Editing an antibody Fv against Enterococcus columbae serine acetyltransferase

The target, serine acetyltransferase from Enterococcus columbae: MTLIQKVQLLLYKGLNNYYNRILHGIEIPLCTEIGVGLRLVHMNGIVINKDALIGENFTIFQQVTIGAVQGKAGAPIIGDNVYIGAGAKILGNIKVGNNVKIGANTVVTKDVLDGVTVVGINQIL

The starting Fv: VH: QVQLQQSGTELKKPGASVKISCKATGYTSRRDIYEWIKQRPGHGLEWIGEILPSTGNTNYNENFKGKATFTANTSSNTVYMQLSSLTSEDSAVYYCARSHFTKKEEYWGQGTLVTVSA VL: DIVMTQSQKFMSTSVGDRVSVTCKASQNIGNSLAWYQEKPGQSPKTLIYSANKRFSGVPDRFTGSASGTDFTLTITNVQSEDLAEYFCQQTASDPKTFGGGTKLEIK

Predicted complex (target, then binder):
């Protein structure tokens, strides 16, 4: 990406950030390491911690948080080909494996094995 | 192509501490996880824990909490394990291993012998 | 903790034979299993990762397979240099526990 394209992107983000302040919060820091093939299905209410590591072909819906836990070190590490349903919260020093599917409104605070599907409201912690 | 060079043999007295280094050469990734493994004759291999230097994430085997502490220097591609309050049960070969979280490729260091004797 | 059981502590075989080293997980670990080879006087080397994927430079005669919680390392056309101890390790959850090992003798 050229310098001109980077400046245009920053100006565009600045204008959209102002427009979206009241209705939507989209916080994906530019320094966040996300693999190729990121797919944002609905771009509102998405918050990703700068220290999260996210693999390739990541699909994410609206109102998703990928964050650290207050007072604890570490942010989530997420594998390749992961699907995150609307409203899901992936929190803390946890590992989410390759090919995982996380259902809508699911709260994930423990490691998830490769290939597993997790549904939040039916999960007993 | 990827190699892990560990620090040399350590001879220690009970109650002392030791710090073992593990330096990576070749290509590295922010998704590289470094693990520490203990090997004693007759006791097999024990996973001590892991560190992800890029984020500072650490996870310890409960049996080694308070015994082992991991640190990293990302500018030198070196991770460290400190073992405290050494006893004869800490006498072992200690390995570091590096794996890529998504690609799962793993490489082992040559091992570091720690001997604790009065 | 997930217990990894290698019930065969010792195995003996001959050059050219086929041998299978087994490893059983105490719970579902998916394909999050690795196989290591430790030759006398050497550090462990990775043979198989993700249950069935060969590490770079590992000969085709080493094959990993899985059925539920049962995992198998199969060595075909055994060579004299395959004299080693073989370990499985689950990598699904912490602590990433190891099997007890299987020593393969070549006669």

The site was a patch of target loops, where hydrophobic L53, I77 and L113 lay among charged E33, D80, K95 and D114 and polar N93. The heavy-chain CDRs covered most of it, with H1 near E33 and L53, H2 reaching N93 and K95, and H3 lying across I77 to D80. The light chain met the target around L113. Numbering runs sequentially along each chain and follows no antibody scheme. All the structures and binding outcomes here were computed, and none was measured. Each mutant was compared with the parent sequence, meaning the best design up to that point.

1. My read on heavy-chain I33->T + light-chain N28->R + light-chain A92->K + light-chain S93->P was a large predicted loss in affinity. In the parent, light-chain A92 rested against target L113, light-chain S93 grazed the same residue, and heavy-chain I33 just reached target K95. Light-chain N28 had no consistent partner. The mutant could not be placed reliably on the target. A lysine beside the leucine or a proline in CDR-L3 may have been disruptive, but the four edits could not be separated, and none was kept.

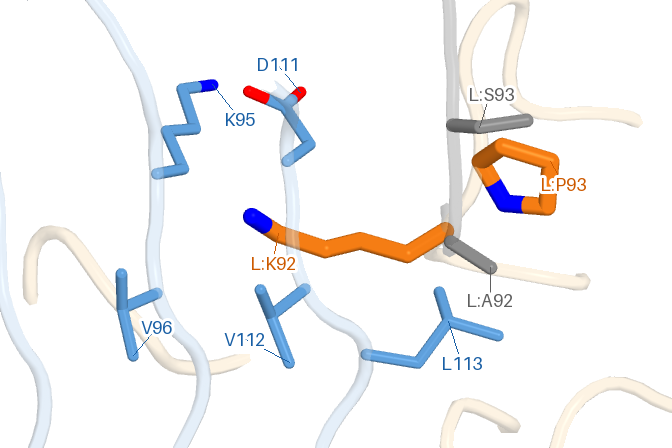
Light-chain A92->K + S93->P near target K95, D111 and L113, with old side chains in gray, new ones in orange and target residues in blue. Throughout, dashed lines are the polar contacts of just the one model drawn; only those that persist from model to model count as bonds in the text.

2. The heavy-chain R30->H + heavy-chain R31->K + light-chain I29->V + light-chain A92->V mutant looked, in the prediction, like a far worse binder than the parent sequence. Both CDR-H1 arginines had formed salt bridges with target E33, while light-chain A92 and, marginally, I29 had met target L113. No dependable complex emerged, so I could not tell which of the two regions suffered. The parent stayed.

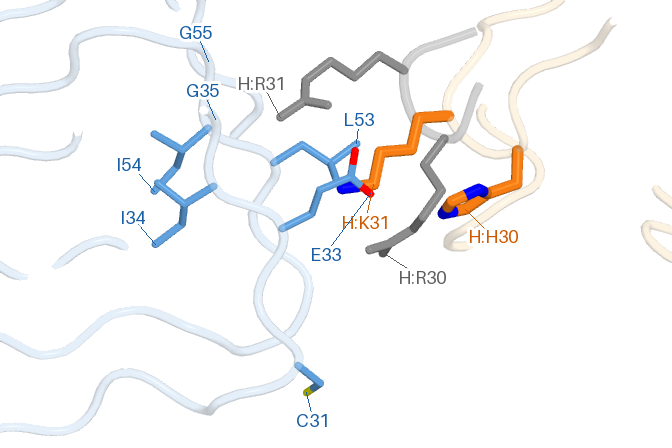
Heavy-chain R30->H + R31->K, laid onto the parent's pose, near target E33, L53 and I54.

3. When heavy-chain T102->R went into the binder, predicted affinity fell sharply. This CDR-H3 threonine had sat against target G79 and D80, with its backbone hydrogen-bonded to target N98. Arginine might seem a natural partner for D80, but the mutant had no convincing binding mode. I inferred that so long a side chain fitted poorly this close to the target backbone. Threonine was retained.

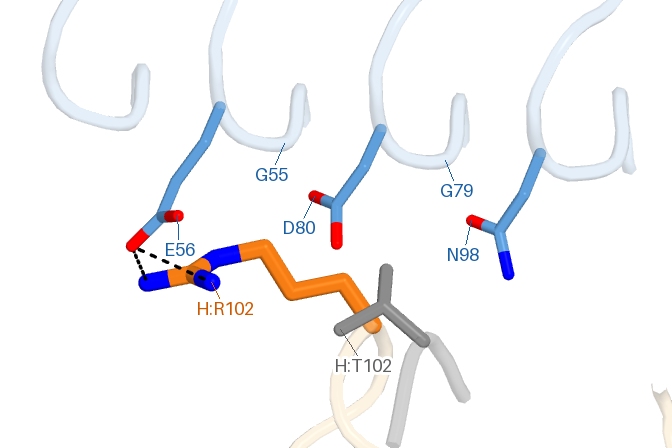
Heavy-chain T102->R near target G79, D80 and N98.

4. For the modelled complex, heavy-chain R31->K + heavy-chain E50->K + light-chain S93->T + light-chain D94->E was a strongly affinity-reducing change. Heavy-chain E50 in CDR-H2 had formed a salt bridge with target K95, so lysine there would turn attraction into repulsion. The light-chain D94 edit also left a negative charge at a position near target D111. I suspected the charge reversal, but with four edits and no trustworthy structure that remained a guess. The set was dropped.

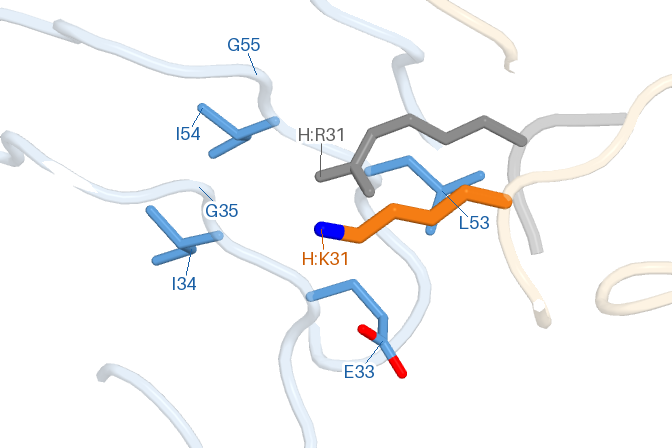
Heavy-chain R31->K near target E33, L53 and I54.

5. In this binder, light-chain G30->L boosted predicted binding. The CDR-L1 glycine had made no lasting contact, whereas leucine reached target L113, which light-chain A92 already touched. Covering more of that hydrophobic side chain was the likely benefit. This mutant became the parent sequence.

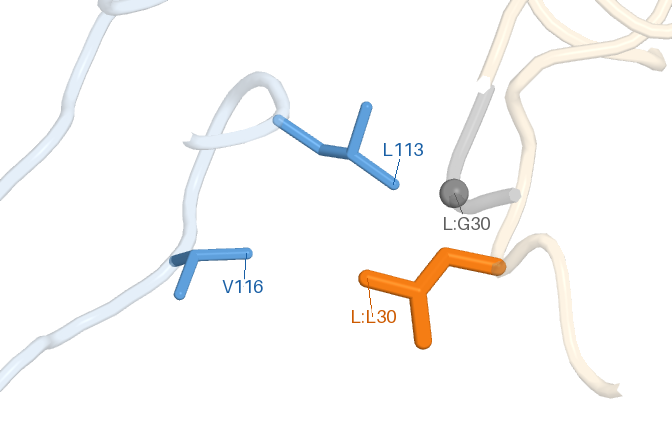
Light-chain G30->L near target L113 and V116.

6. With heavy-chain T102->H, the modelled association seemed to deteriorate badly. Histidine kept the threonine's contacts with target G79, D80 and N98, and even added packing against G55 and a hydrogen bond to the I78 backbone. Next door, heavy-chain F101 lost its contact with target G79, which hardly explained so large a drop. Taken with the arginine result, it suggested that position 102 tolerated bulk poorly. The edit was discarded.

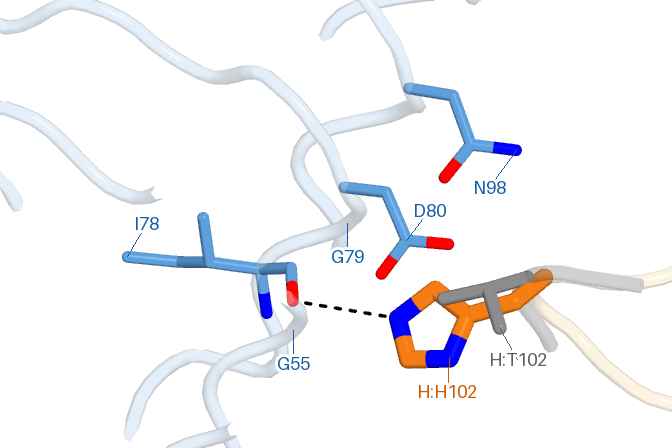
Heavy-chain T102->H near target G55, I78, G79 and D80.

7. My read on heavy-chain F101->D was a probable loss in predicted affinity. The CDR-H3 phenylalanine had nestled among target I77, I78, G79, K95 and V96, but aspartate only brushed I77. Elsewhere, heavy-chain R31 traded its bonds to target E33 and I54 for one to the I78 backbone, and heavy-chain I33 came off target K95. A short, charged side chain presumably could not replace a ring on this largely nonpolar surface, and the parent stood.

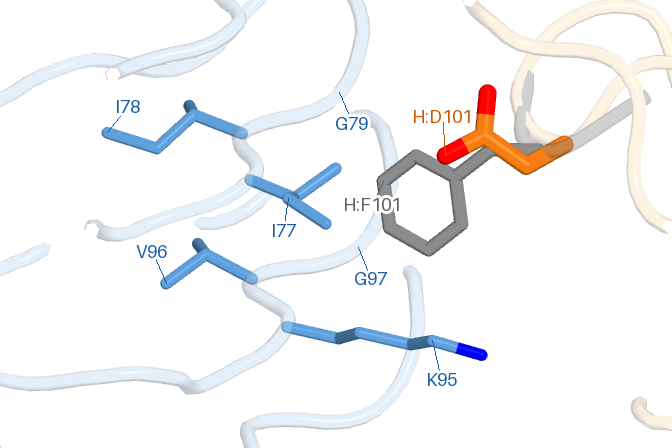
Heavy-chain F101->D near target I77, I78, K95 and V96.

8. The heavy-chain N57->D mutant looked like a worse binder than the parent sequence in the model. The CDR-H2 asparagine had hydrogen-bonded to target N93 and the backbone of A75. Aspartate still lay against N93 but made neither bond. The two side chains are nearly the same shape, so the amide's ability to donate hydrogen bonds probably mattered. Asparagine stayed.

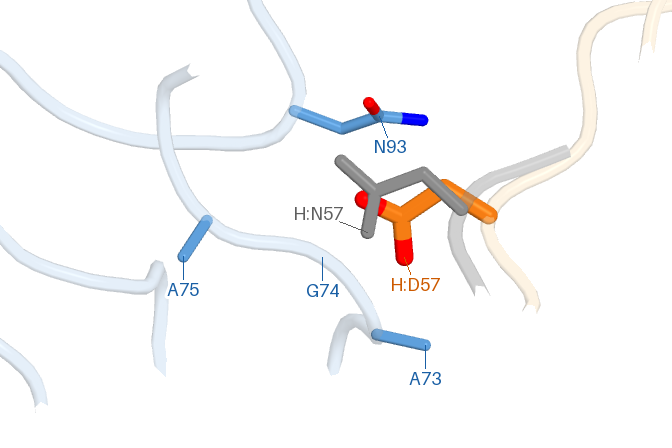
Heavy-chain N57->D near target G74, A75 and N93.

9. When heavy-chain R31->F was put into the binder, computed affinity rose. This CDR-H1 position gave up a salt bridge to target E33 and a hydrogen bond to the I54 backbone, and the ring instead lay across target L53, I54, G55 and I77. Heavy-chain L52 also gained contact with target I77, while heavy-chain I33 lost its packing against target K95. Burying this hydrophobic patch was apparently worth more than the polar bonds, which must compete with water. The edit was carried forward.

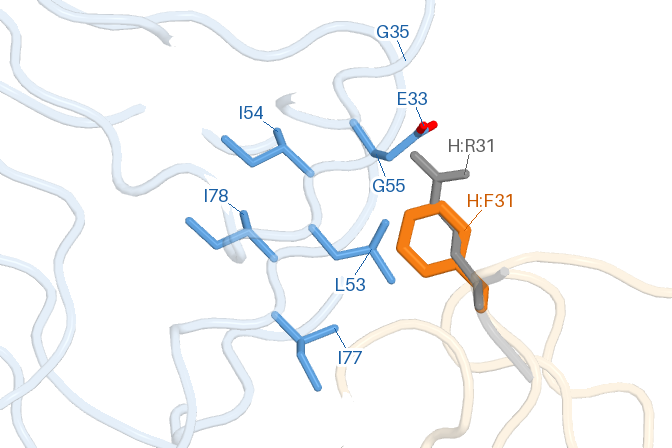
Heavy-chain R31->F near target E33, L53, I54, G55 and I77.

10. For the complex as predicted, heavy-chain S54->A + heavy-chain T58->I + light-chain N31->T + light-chain S32->A was an affinity-enhancing change. In CDR-H2, serine 54 had only skimmed target L53, and alanine settled against it, while position 58 kept its backbone hydrogen bond to target N93. Neither new CDR-L1 residue held a contact, so the faint one between light-chain S32 and target L113 was gone. A nonpolar neighbour for L53 was a plausible explanation, though no mutant isolated it. All four edits entered the parent sequence.

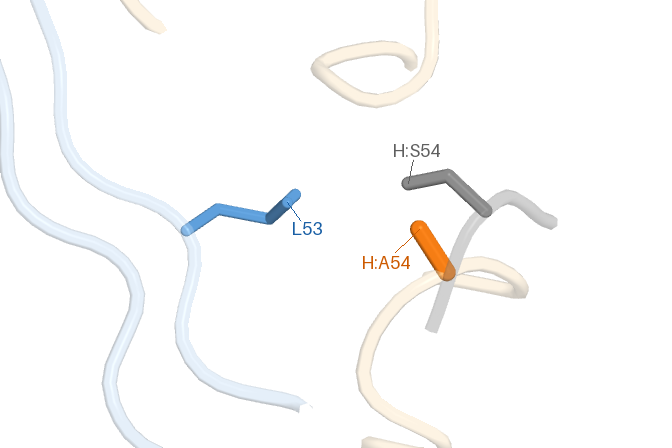
Heavy-chain S54->A beside target L53.

11. In this binder, light-chain K96->Y did not appreciably alter predicted binding. The CDR-L3 lysine had sat close to target K95, two positive charges together, and tyrosine replaced that pairing with a hydrogen bond. This looked like better chemistry, and the contacts did not explain the lack of benefit. The parent kept its lysine.

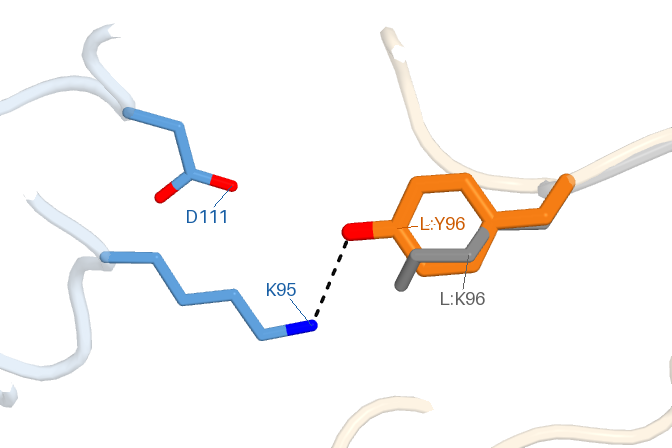
Light-chain K96->Y near target K95 and D111.

12. With heavy-chain L52->M, the computed association seemed to weaken. The CDR-H2 leucine had leaned on target I77, and methionine reached both I77 and L53. Heavy-chain I33 and T55 also picked up contacts with target K95 and I77, respectively. Nothing in those additions accounted for the loss, although ordering a more flexible side chain may have carried a cost. Leucine was retained.

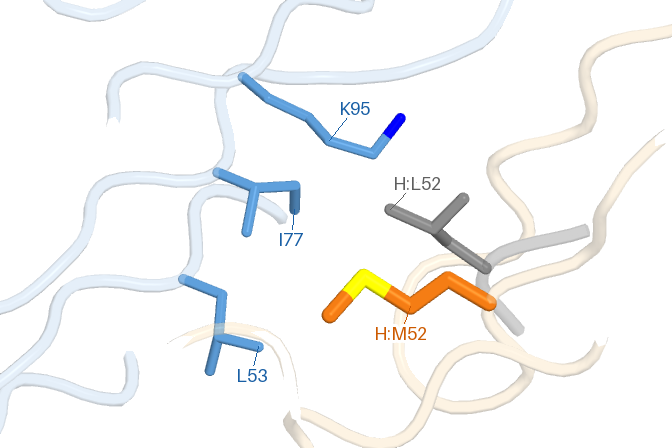
Heavy-chain L52->M near target L53, I77 and K95.

13. My read on heavy-chain F31->M + I58->N + F101->M + K104->Y was a large drop in expected affinity. Both methionines covered less than the rings had, with position 31 losing target G55 and I77, and position 101 losing I78, G79 and V96 while gaining a backbone hydrogen bond to K95. Heavy-chain residues 57 to 59 lost much of their hold on target A75 and N93. Tyrosine 104 replaced the salt bridge to target D114 with a hydrogen bond and packing. New salt bridges from heavy-chain K103 to target E56 and D80 evidently did not compensate. No single edit could be blamed, and none was kept.

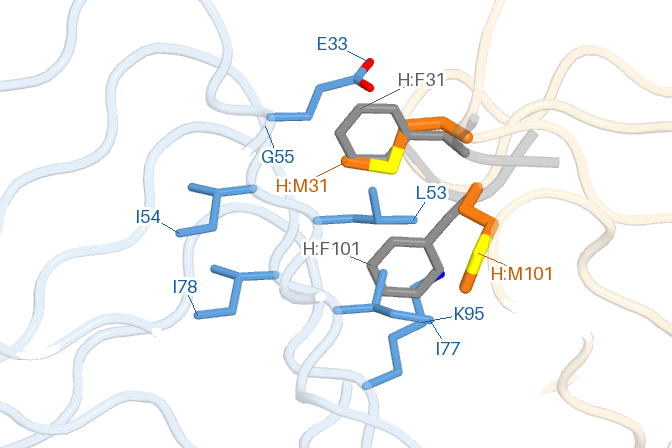
Heavy-chain F31->M + F101->M near target L53, I54, I77 and K95.

14. The light-chain T31->N + S93->A + D94->L + K96->Y mutant looked like neither a better nor a worse predicted binder than the parent sequence. Positions 31 and 93 had no stable contact before or after. Leucine 94 just reached target K95, and tyrosine 96 again hydrogen-bonded to it. These positions seemed to contribute little, and the parent was unchanged.

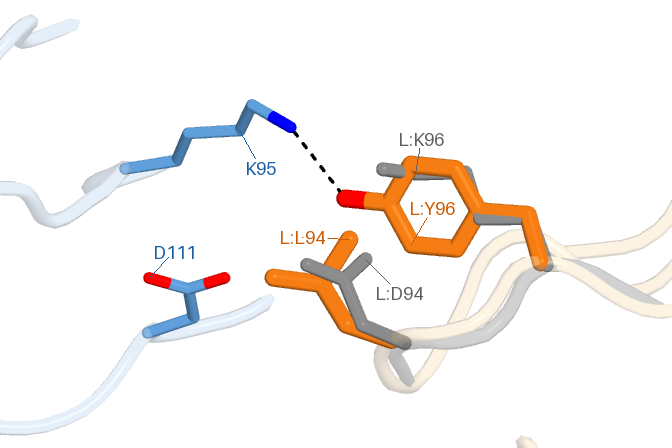
Light-chain D94->L + K96->Y near target K95 and D111.

15. When heavy-chain F101->R went into the binder, predicted affinity fell steeply. The ring's packing from target I77 across to V96 gave way to a complex too uncertain to interpret. Arginine would have brought a positive charge onto nonpolar surface beside target K95. Since aspartate had also lost ground here, the position appeared to favor a hydrophobic ring over either charge. Phenylalanine stayed.

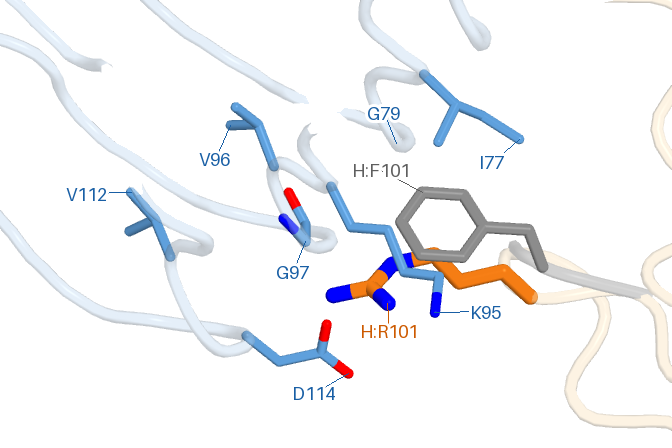
Heavy-chain F101->R, laid onto the parent's pose, near target I77, G79, K95 and V96.

The best design overall was mutant 10, which carried heavy-chain R31->F + S54->A + T58->I and light-chain G30->L + N31->T + S32->A. It was predicted to bind far better than the start, and its interface was modelled with confidence.

Its sequence: VH: QVQLQQSGTELKKPGASVKISCKATGYTSRFDIYEWIKQRPGHGLEWIGEILPATGNINYNENFKGKATFTANTSSNTVYMQLSSLTSEDSAVYYCARSHFTKKEEYWGQGTLVTVSA VL: DIVMTQSQKFMSTSVGDRVSVTCKASQNILTALAWYQEKPGQSPKTLIYSANKRFSGVPDRFTGSASGTDFTLTITNVQSEDLAEYFCQQTASDPKTFGGGTKLEIK

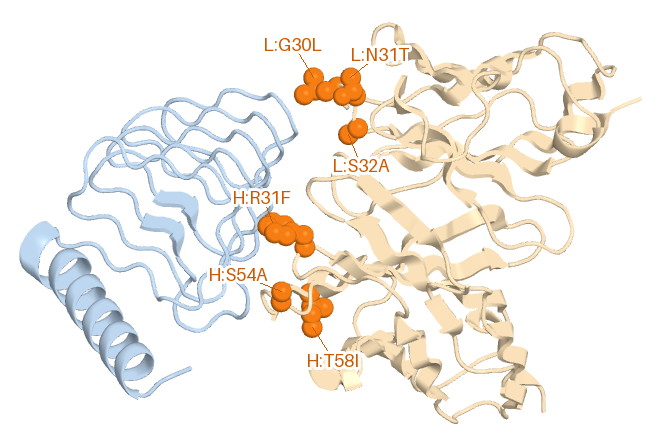
The whole final complex, with the target in pale blue, the binder in pale orange and side chains that differ from the start as orange spheres.

For this target, the predictions favored hydrophobic cover of L53, I77 and L113. Phenylalanines at heavy-chain 31 and 101 carried the broadest packing, supported by leucine at heavy-chain 52 and possibly alanine at 54, while light-chain L30 and A92 covered target L113. Around that core they favored an amide at heavy-chain 57 for target A75 and N93, and a compact threonine at heavy-chain 102. Salt bridges from heavy-chain R30, E50 and K104 to target E33, K95 and D114, respectively, were still present at the end, though none was tested alone. The changes to avoid, on these predictions, were all in the heavy chain: a charge at 101, bulk at 102, a carboxylate at 57 and methionine at 52. Light-chain edits that appeared only in losing combinations could not be judged individually, and extra contacts alone were no guarantee of better predicted binding.